Residue replacements in a nanobody designed against a ribbon-helix-helix protein

The target was a ribbon-helix-helix domain-containing protein from Alphaproteobacteria.

Target sequence: MLNLDDAKLEKHSVTIAGHRTSISLEKGFWRHLRRLAKEQDLSMNELVRLIDEARTGSLSGALRAFVLQSLEKAQ

Starting nanobody, numbered sequentially along the chain: DVQLVESGGGLVQAGGSLRLSCAASGFTVRDYLMYWGRQAPGKGREWVSDISGGKGNTYYASSVKGRFTISRDNAKNTLYLQMNNLKPEDTALYYCVKAELVGVIVDRVWGQGTQVTVSS

The two are predicted to dock like this:
């Protein structure tokens, strides 16, 4: 069943590089990021910091790629 | 080949200070996210503080912010935790961790830990 509420952009503040940064992602991506962080015993901020440290492009793009690749691995 | 060895724990009175060390081998501390965790008797593991790879940006749990300072000495390949104004609630086994994102999995290497006991 397609849940189009997941397409709504949400802005969340995270602490990166010693200061607060606002990130906009679709609601469904935030839900999965929270779940994936919990599965690895991490806070959302810790997971975002690890992804930010590893990225080569935009943070938003890296966060979406992380969710996509995690879902593909779960198959 | 990767090893983390903590030291500097002990018994201290409330209000006192300790400095924990984590000597690392098999990798360069500056290149990785490093953190301190702790585990009190009968409780789960608690993240305390981390320092990012590269730039060395630092972050703290609300329960220790203003009292604890994480740092590293890149020449000695050693991570530190300065703990000031210690409280009985800070009593725990303290351990350092090397963390790295490998694909979508957070890979961690754990030290054995050093005991900190704070008496009232």
């Amino acid at each position: 069943m397609l849940n189009l509420d997941d397409a709504k952009l949400e802005k969340h503040s995270v602490t990166i590089a010693g200061h607060r940064t606002s990130i906009s992602l679709e609601k469904g991506f935030w839900r999965h990021l929270r779940r994936l962080a919990k599965e690895q015993d991490l806070s959302m901020n810790e997971l975002v910091r690890l992804i930010d440290e590893a990225r080569t492009g935009s943070l938003s793009g890296a966060l979406r790629a992380f969710v996509l690749q995690s879902l593909e691995k779960a198959q | 080949d990767v090893q983390l060895v903590e030291s500097g724990g002990g018994l201290v009175q409330a209000g006192g200070s300790l400095r924990l060390s984590c000597a690392a081998s098999g990798f360069t501390v500056r290149d990785y996210l490093m953190y301190w965790g702790r585990q009190a008797p009968g409780k789960g593991r608690e993240w305390v503080s981390d320092i990012s790879g590269g730039k060395g940006n630092t972050y703290y749990a609300s329960s220790v912010k203003g009292r604890f300072t994480i740092s590293r000495d890149n020449a000695k390949n050693t991570l530190y935790l300065q703990m000031n104004n210690l409280k009985p609630e800070d009593t725990a086994l303290y351990y350092c961790v090397k963390a790295e994102l490998v694909g979508v999995i957070v890979d961690r290497v754990w030290g054995q830990g050093t005991q900190v006991t704070v008496s009232s």

All structures and binding effects described here were predicted by computation, and none was measured.

The first candidate carried Ile105Arg in CDR3, where the binder's isoleucine only grazed target Gln40 and Lys73. Computed binding was essentially unchanged, and the starting design was retained. Arg105 kept a marginal contact with Gln40, suggesting that this position lay far enough toward the edge of the interface to accept a charge.

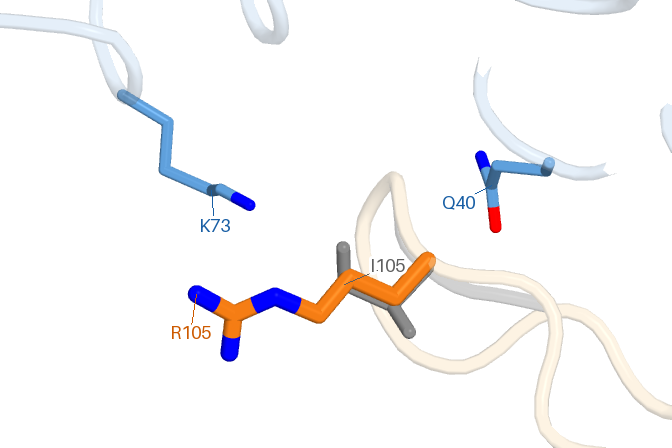
Ile105Arg beside target Gln40 and Lys73, with the old side chain in gray, the new one in orange and target residues in blue. Each close-up shows one of several predicted models, with close polar atoms joined by dashes; the text counts only contacts that most of the models share.

Val106Leu altered a CDR3 valine that rested against target Gln40, Leu42 and Leu50 and made a backbone hydrogen bond to Gln40. The candidate was predicted to bind more weakly and was set aside. It could not be placed reliably on the target, perhaps because the longer leucine did not fit a space suited to a compact, β-branched side chain.

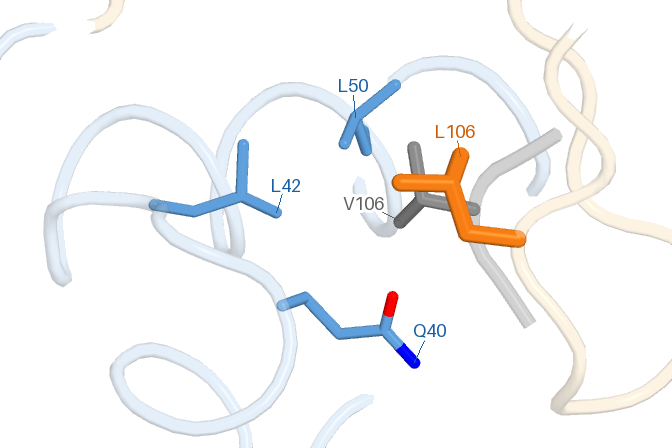
Val106Leu with target Gln40, Leu42 and Leu50.

Val104Glu replaced another CDR3 valine, which lay against target Phe66, Gln69 and Ser70 and also formed a backbone hydrogen bond to Gln40. The predicted effect was negative, so valine stayed. No dependable bound arrangement emerged. A carboxylate would probably pay a price for shedding water next to the nonpolar ring of Phe66.

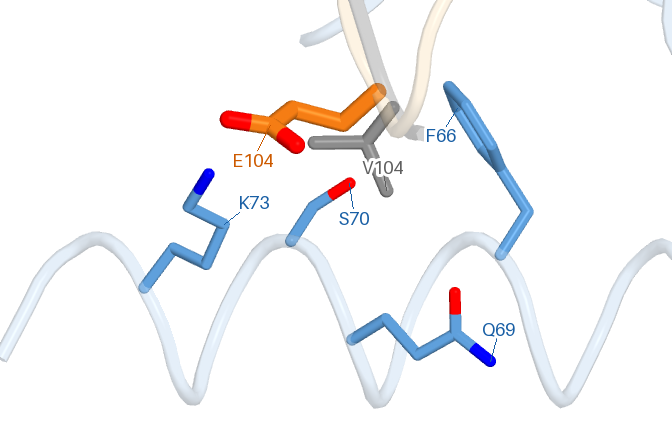
Val104Glu with target Phe66, Gln69, Ser70 and Lys73.

In CDR1, Leu33Ile changed a leucine that contacted target Leu50. Computed binding went up, and this candidate became the best design so far. Ile33 preserved the Leu50 contact and also reached target Glu53. Since the two isomers differ mainly in where they branch, the gain probably reflected a closer fit to the surface of this target helix.

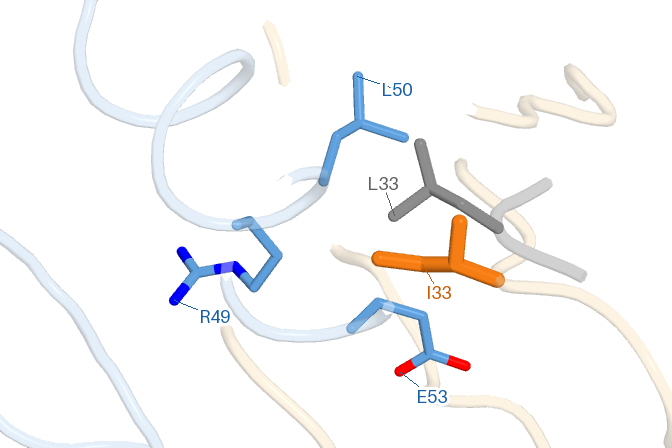
Leu33Ile with target Arg49, Leu50 and Glu53.

With Ile33 in place, Tyr35Arg replaced a CDR1 tyrosine that leaned on target Glu46. By the model, this candidate was less likely to bind, and it was dropped. Arg35 did form a salt bridge with Glu46, but that may not have offset the loss of the aromatic ring or the cost of placing a positive charge near target Arg49.

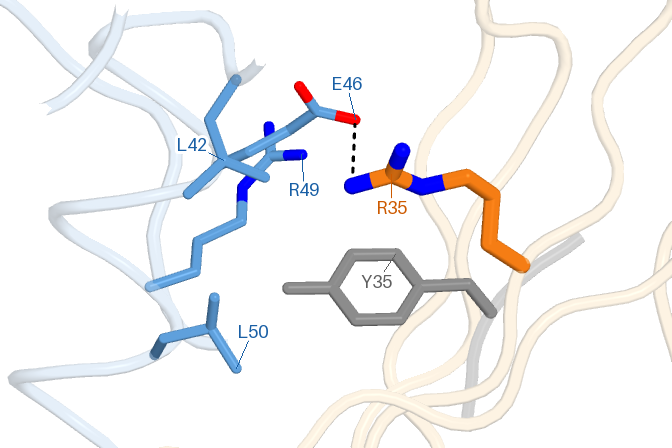
Tyr35Arg with target Leu42, Glu46, Arg49 and Leu50.

Asp50Arg reversed the charge of a CDR2 aspartate that sat against target Arg49 and formed a salt bridge with it. Computed binding went down sharply, and aspartate was kept. The model found no reliable placement for the candidate. The likely cause was that an attractive ion pair had given way to repulsion between bulky, positively charged side chains.

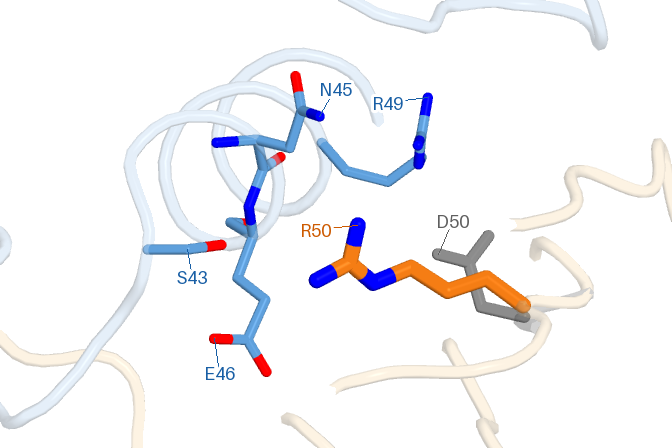
Asp50Arg, overlaid on the earlier design's pose, with target Ser43, Asn45, Glu46 and Arg49.

Gly53Ala added a methyl group to a CDR2 glycine that made a backbone hydrogen bond to target Glu53. The predicted effect was neutral, and the replacement was not carried forward. Ala53 retained the bond, which needed no side chain. Elsewhere, binder Tyr35 gained a hydrogen bond to target Glu46, while binder Tyr59 lost its bond to the backbone of target Ala17.

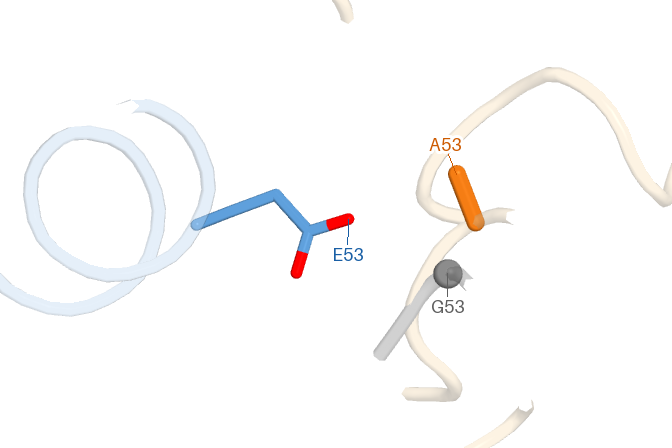
Gly53Ala with target Glu53.

Tyr59Phe removed the hydroxyl from a CDR2 tyrosine that contacted target Ile16, Ala17, Gly18 and Arg49 and hydrogen-bonded to the Ala17 backbone. The candidate was predicted to bind about as tightly as before, and tyrosine remained. Phe59 lay against target Thr15, Ile16, Ala17 and Arg49 without the hydrogen bond, implying that the ring mattered more than its hydroxyl.

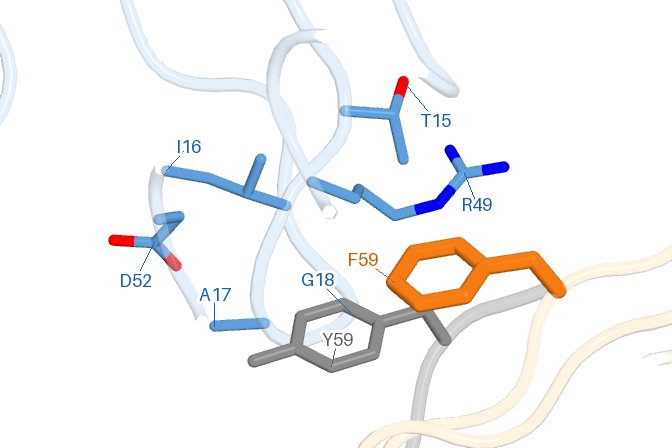
Tyr59Phe with target Thr15, Ile16, Ala17, Gly18 and Arg49.

Asp50Tyr/Val104Leu changed both the aspartate paired with target Arg49 and the valine that contacted target Gln40, Phe66, Gln69 and Ser70. The predicted effect was strongly negative, and neither replacement was kept. No trustworthy complex was obtained. Loss of the salt bridge and crowding by larger side chains were both plausible causes, but the contributions of the two replacements could not be separated.

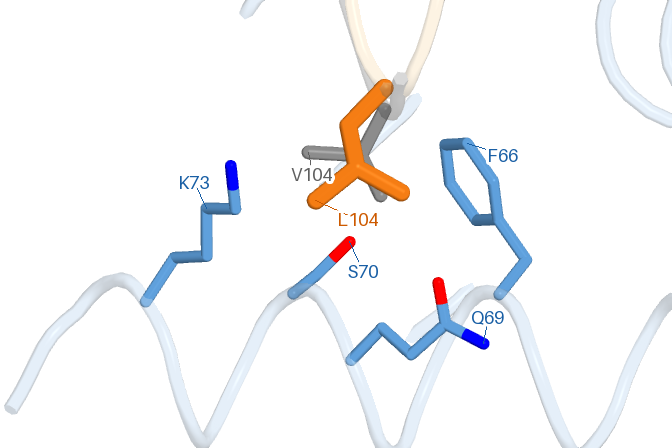
Val104Leu with target Phe66, Gln69, Ser70 and Lys73.

Thr58Ile replaced a CDR2 threonine that only brushed target Gly18. This candidate was predicted to bind more tightly and became the best design so far, now carrying Ile33 and Ile58. The new isoleucine still only brushed Gly18. However, binder Trp47 gained contacts with target Leu42 and Leu50, and binder Leu101 with target Ala54, while binder Tyr59 lost its contact with target Ile16 and its hydrogen bond to Ala17. The benefit may therefore have been indirect, arising from closer nonpolar packing elsewhere.

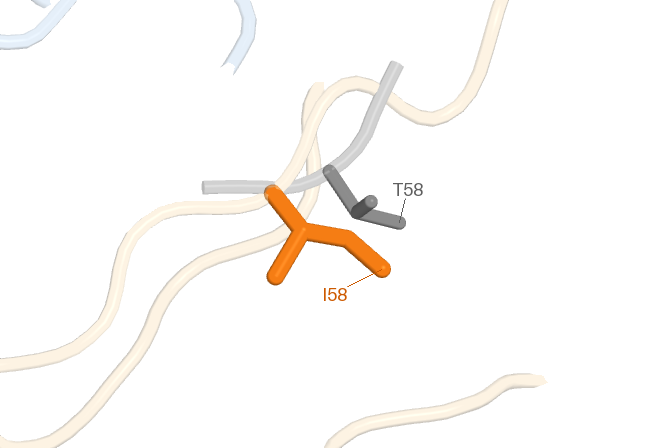
Thr58Ile, with no target residue near enough to be drawn.

Tyr59Glu put an acidic side chain in place of the ring that now rested on target Thr15 and Arg49. The model rated the candidate much less likely to bind, and it was discarded. Glu59 touched both residues and hydrogen-bonded to Thr15. Binder Ile33 and Arg108 also gained contacts, with target Arg49 and Asp41 respectively, but binder Trp47 lost target Leu42 and Leu50. Given that phenylalanine had been tolerated, a broad aromatic surface seemed more valuable here than an added polar interaction.

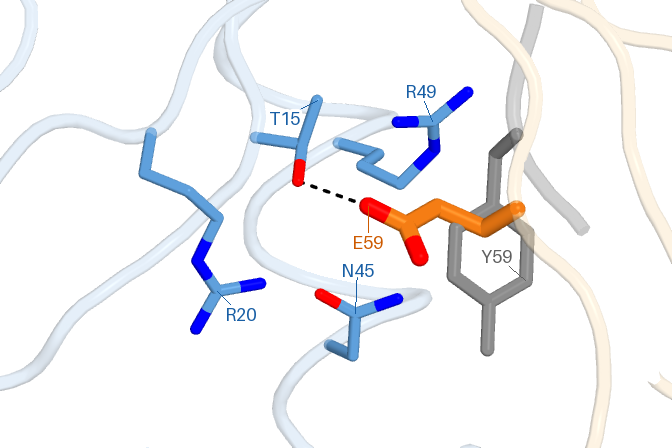
Tyr59Glu with target Thr15, Arg20, Asn45 and Arg49.

Ile58Gln exchanged the isoleucine at the fringe of target Gly18 for a longer, polar residue. Computed binding went down, so isoleucine stayed. Gln58 was equally peripheral, but the contacts that binder Trp47 and Leu101 had acquired with Ile58 disappeared, and binder Tyr59 returned to target Ile16 and Ala17. This reversal supported the inference that position 58 acted through other residues.

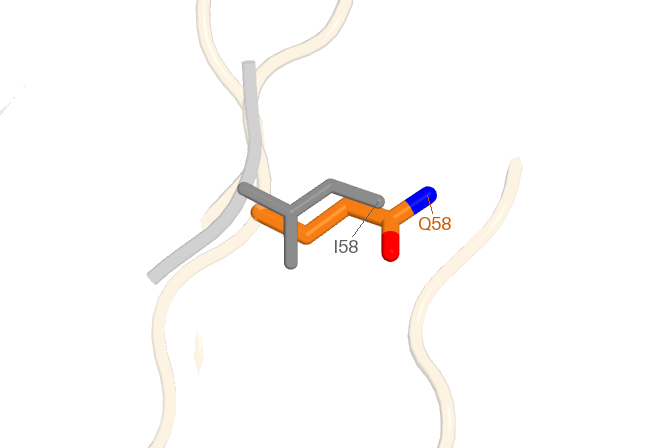
Ile58Gln, with no target residue close enough to appear.

Gly53Ala was next made in the design containing Ile58, where the glycine still formed its backbone hydrogen bond to target Glu53. Computed binding held steady, and the best design so far was unchanged. Ala53 made the same bond, again suggesting room for a methyl group but no particular benefit from it.

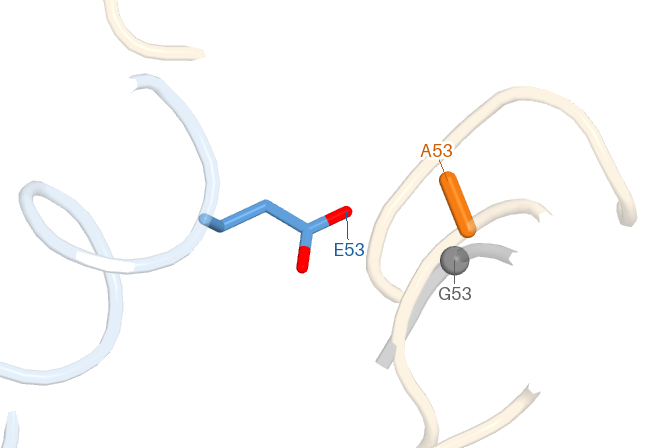
Gly53Ala next to target Glu53.

Gly53Ala/Ile105Arg combined replacements at the glycine bonded to target Glu53 and the isoleucine that skimmed target Gln40. The pair had no appreciable predicted effect and was not adopted. Both positions kept those contacts, and binder Arg108 came to rest against target Leu42. Two individually neutral changes apparently did nothing to reinforce each other.

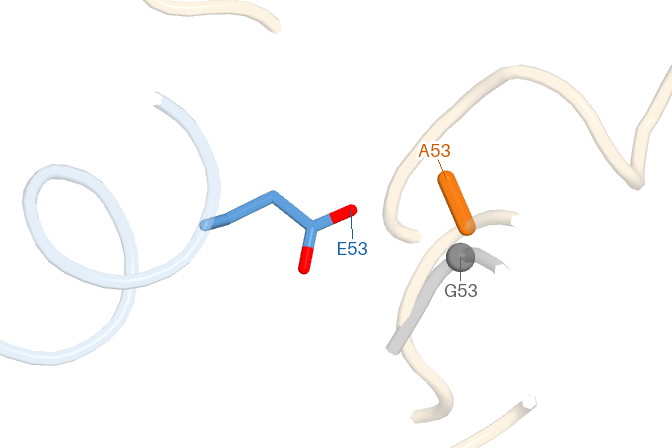
The Gly53Ala site of the pair, with target Glu53.

Asp31Ser removed a negative charge from a CDR1 position that had no persistent contact with the target. By the model, the candidate was about as likely to bind as before, and aspartate was retained. Ser31 made no lasting contact either, consistent with a position outside the interface.

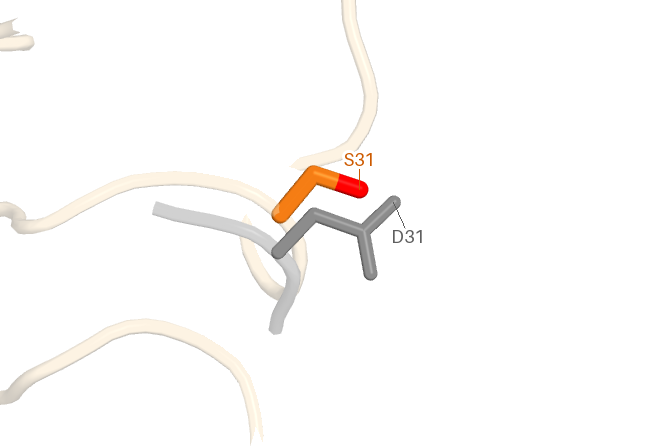
Asp31Ser, with no target residue within drawing range.

Leu101Ile/Arg108Leu altered two CDR3 residues. The leucine contacted target Ile51, Ala54 and Phe66, and the arginine hydrogen-bonded to the backbone of target Gln40. The candidate was predicted to bind far more weakly and was rejected. Its position on the target could not be established with confidence. Leucine cannot supply arginine's side-chain hydrogen bond, and isoleucine may have fitted the nonpolar patch poorly, but neither replacement was examined alone.

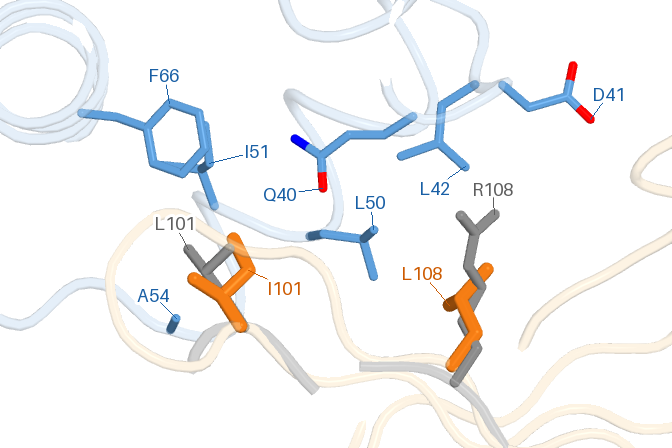
Leu101Ile/Arg108Leu with target Gln40, Asp41, Leu42, Leu50, Ile51, Ala54 and Phe66.

Asn57Val placed a nonpolar residue at a CDR2 position where asparagine touched target Ala17. Computed binding scarcely moved, and asparagine stayed. Val57 touched the same alanine, so this contact did not appear to depend on the amide group.

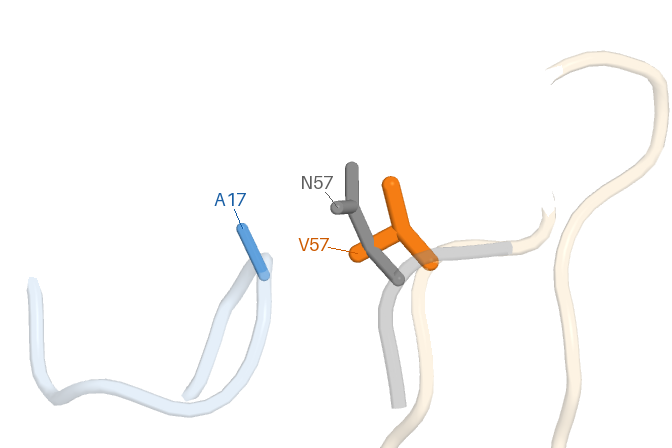
Asn57Val with target Ala17.

Ser52Gly/Arg108Lys changed a CDR2 serine in glancing contact with target Glu53 and the arginine bonded to the backbone of target Gln40. The predicted effect was large and negative, and both original residues were kept. The binder shifted on the target. Gly52 still grazed Glu53, whereas Lys108 bonded to the backbone of target Asp41 and lay against Leu42. Binder Tyr35 gained a hydrogen bond to target Glu46, but binder Trp47 lost target Leu42 and Leu50, and binder Leu101 lost target Ala54. A more flexible CDR2, the missing guanidinium group or both could have been responsible.

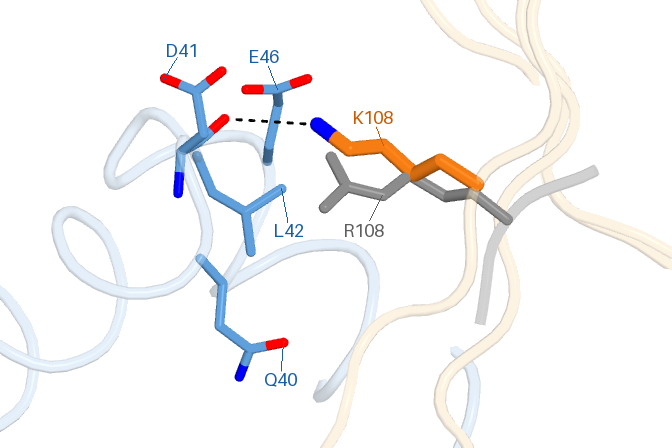
Arg108Lys with target Gln40, Asp41, Leu42 and Glu46.

Ile33Phe/Gly53Ala enlarged both the isoleucine lying against target Leu50 and Glu53 and the glycine hydrogen-bonded to Glu53. Computed binding went up, and both replacements were carried forward. Phe33 and Ala53 kept the same partners, while binder Arg108 gained contact with target Leu42 and binder Trp47 lost target Leu50. Because Gly53Ala alone had been neutral in this background, the gain probably came from Phe33, whose ring may have covered the helix more fully. A joint effect with alanine could not be excluded.

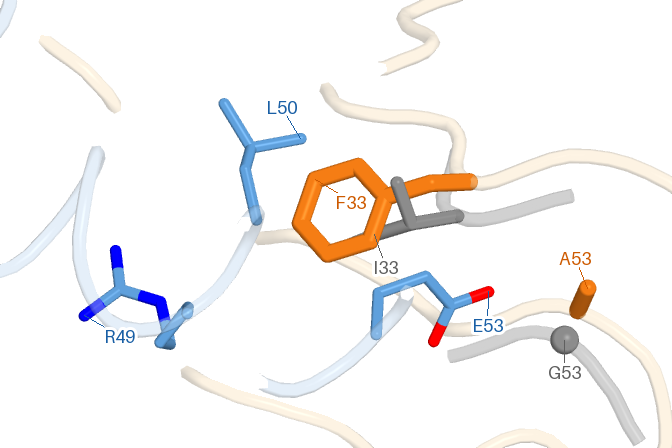
Ile33Phe/Gly53Ala with target Arg49, Leu50 and Glu53.

This candidate was the best design overall and differed from the start by Leu33Phe/Gly53Ala/Thr58Ile. It was predicted to bind far more tightly than the starting nanobody, and its interface was modelled with confidence.

Final sequence: DVQLVESGGGLVQAGGSLRLSCAASGFTVRDYFMYWGRQAPGKGREWVSDISAGKGNIYYASSVKGRFTISRDNAKNTLYLQMNNLKPEDTALYYCVKAELVGVIVDRVWGQGTQVTVSS

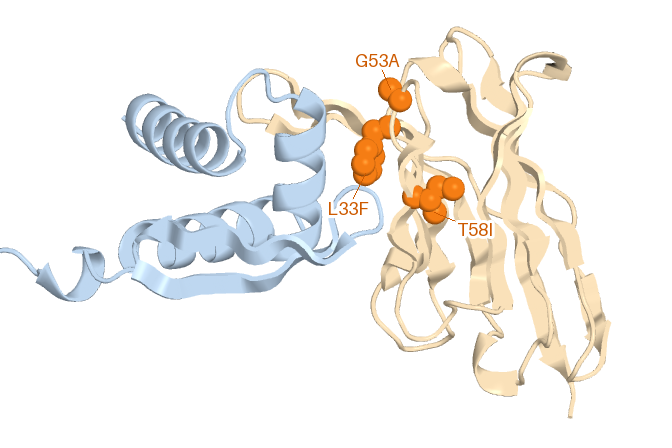
The whole final complex, with the target in pale blue, the binder in pale orange and the side chains that differ from the start as orange spheres.

Taken together, the predictions favored a binder that covered the target's nonpolar helical surfaces with closely fitting side chains. At binder position 33, facing target Leu50 and Glu53, isoleucine was preferred to leucine, and phenylalanine, accompanied by Ala53, did better still. In CDR3, the favored design retained Leu101 against target Ile51, Ala54 and Phe66, with compact valines at 104 and 106 making backbone hydrogen bonds to target Gln40. Framework Trp47 contacted target Leu42 and Glu46 but was never varied.

The predictions also favored binder Asp50 opposite target Arg49, an aromatic ring at position 59, tyrosine over arginine at 35, and isoleucine at 58, the last apparently for indirect reasons. Binder Arg108 seemed worth preserving, although it and Leu101 were changed only in paired replacements. Positions 31, 53, 57 and 105 tolerated the replacements tried. The changes to avoid, by the model, were a positive charge at 50, a negative charge at 59 or 104, and a longer side chain at 106. A new salt bridge or hydrogen bond was not in itself enough to raise computed binding.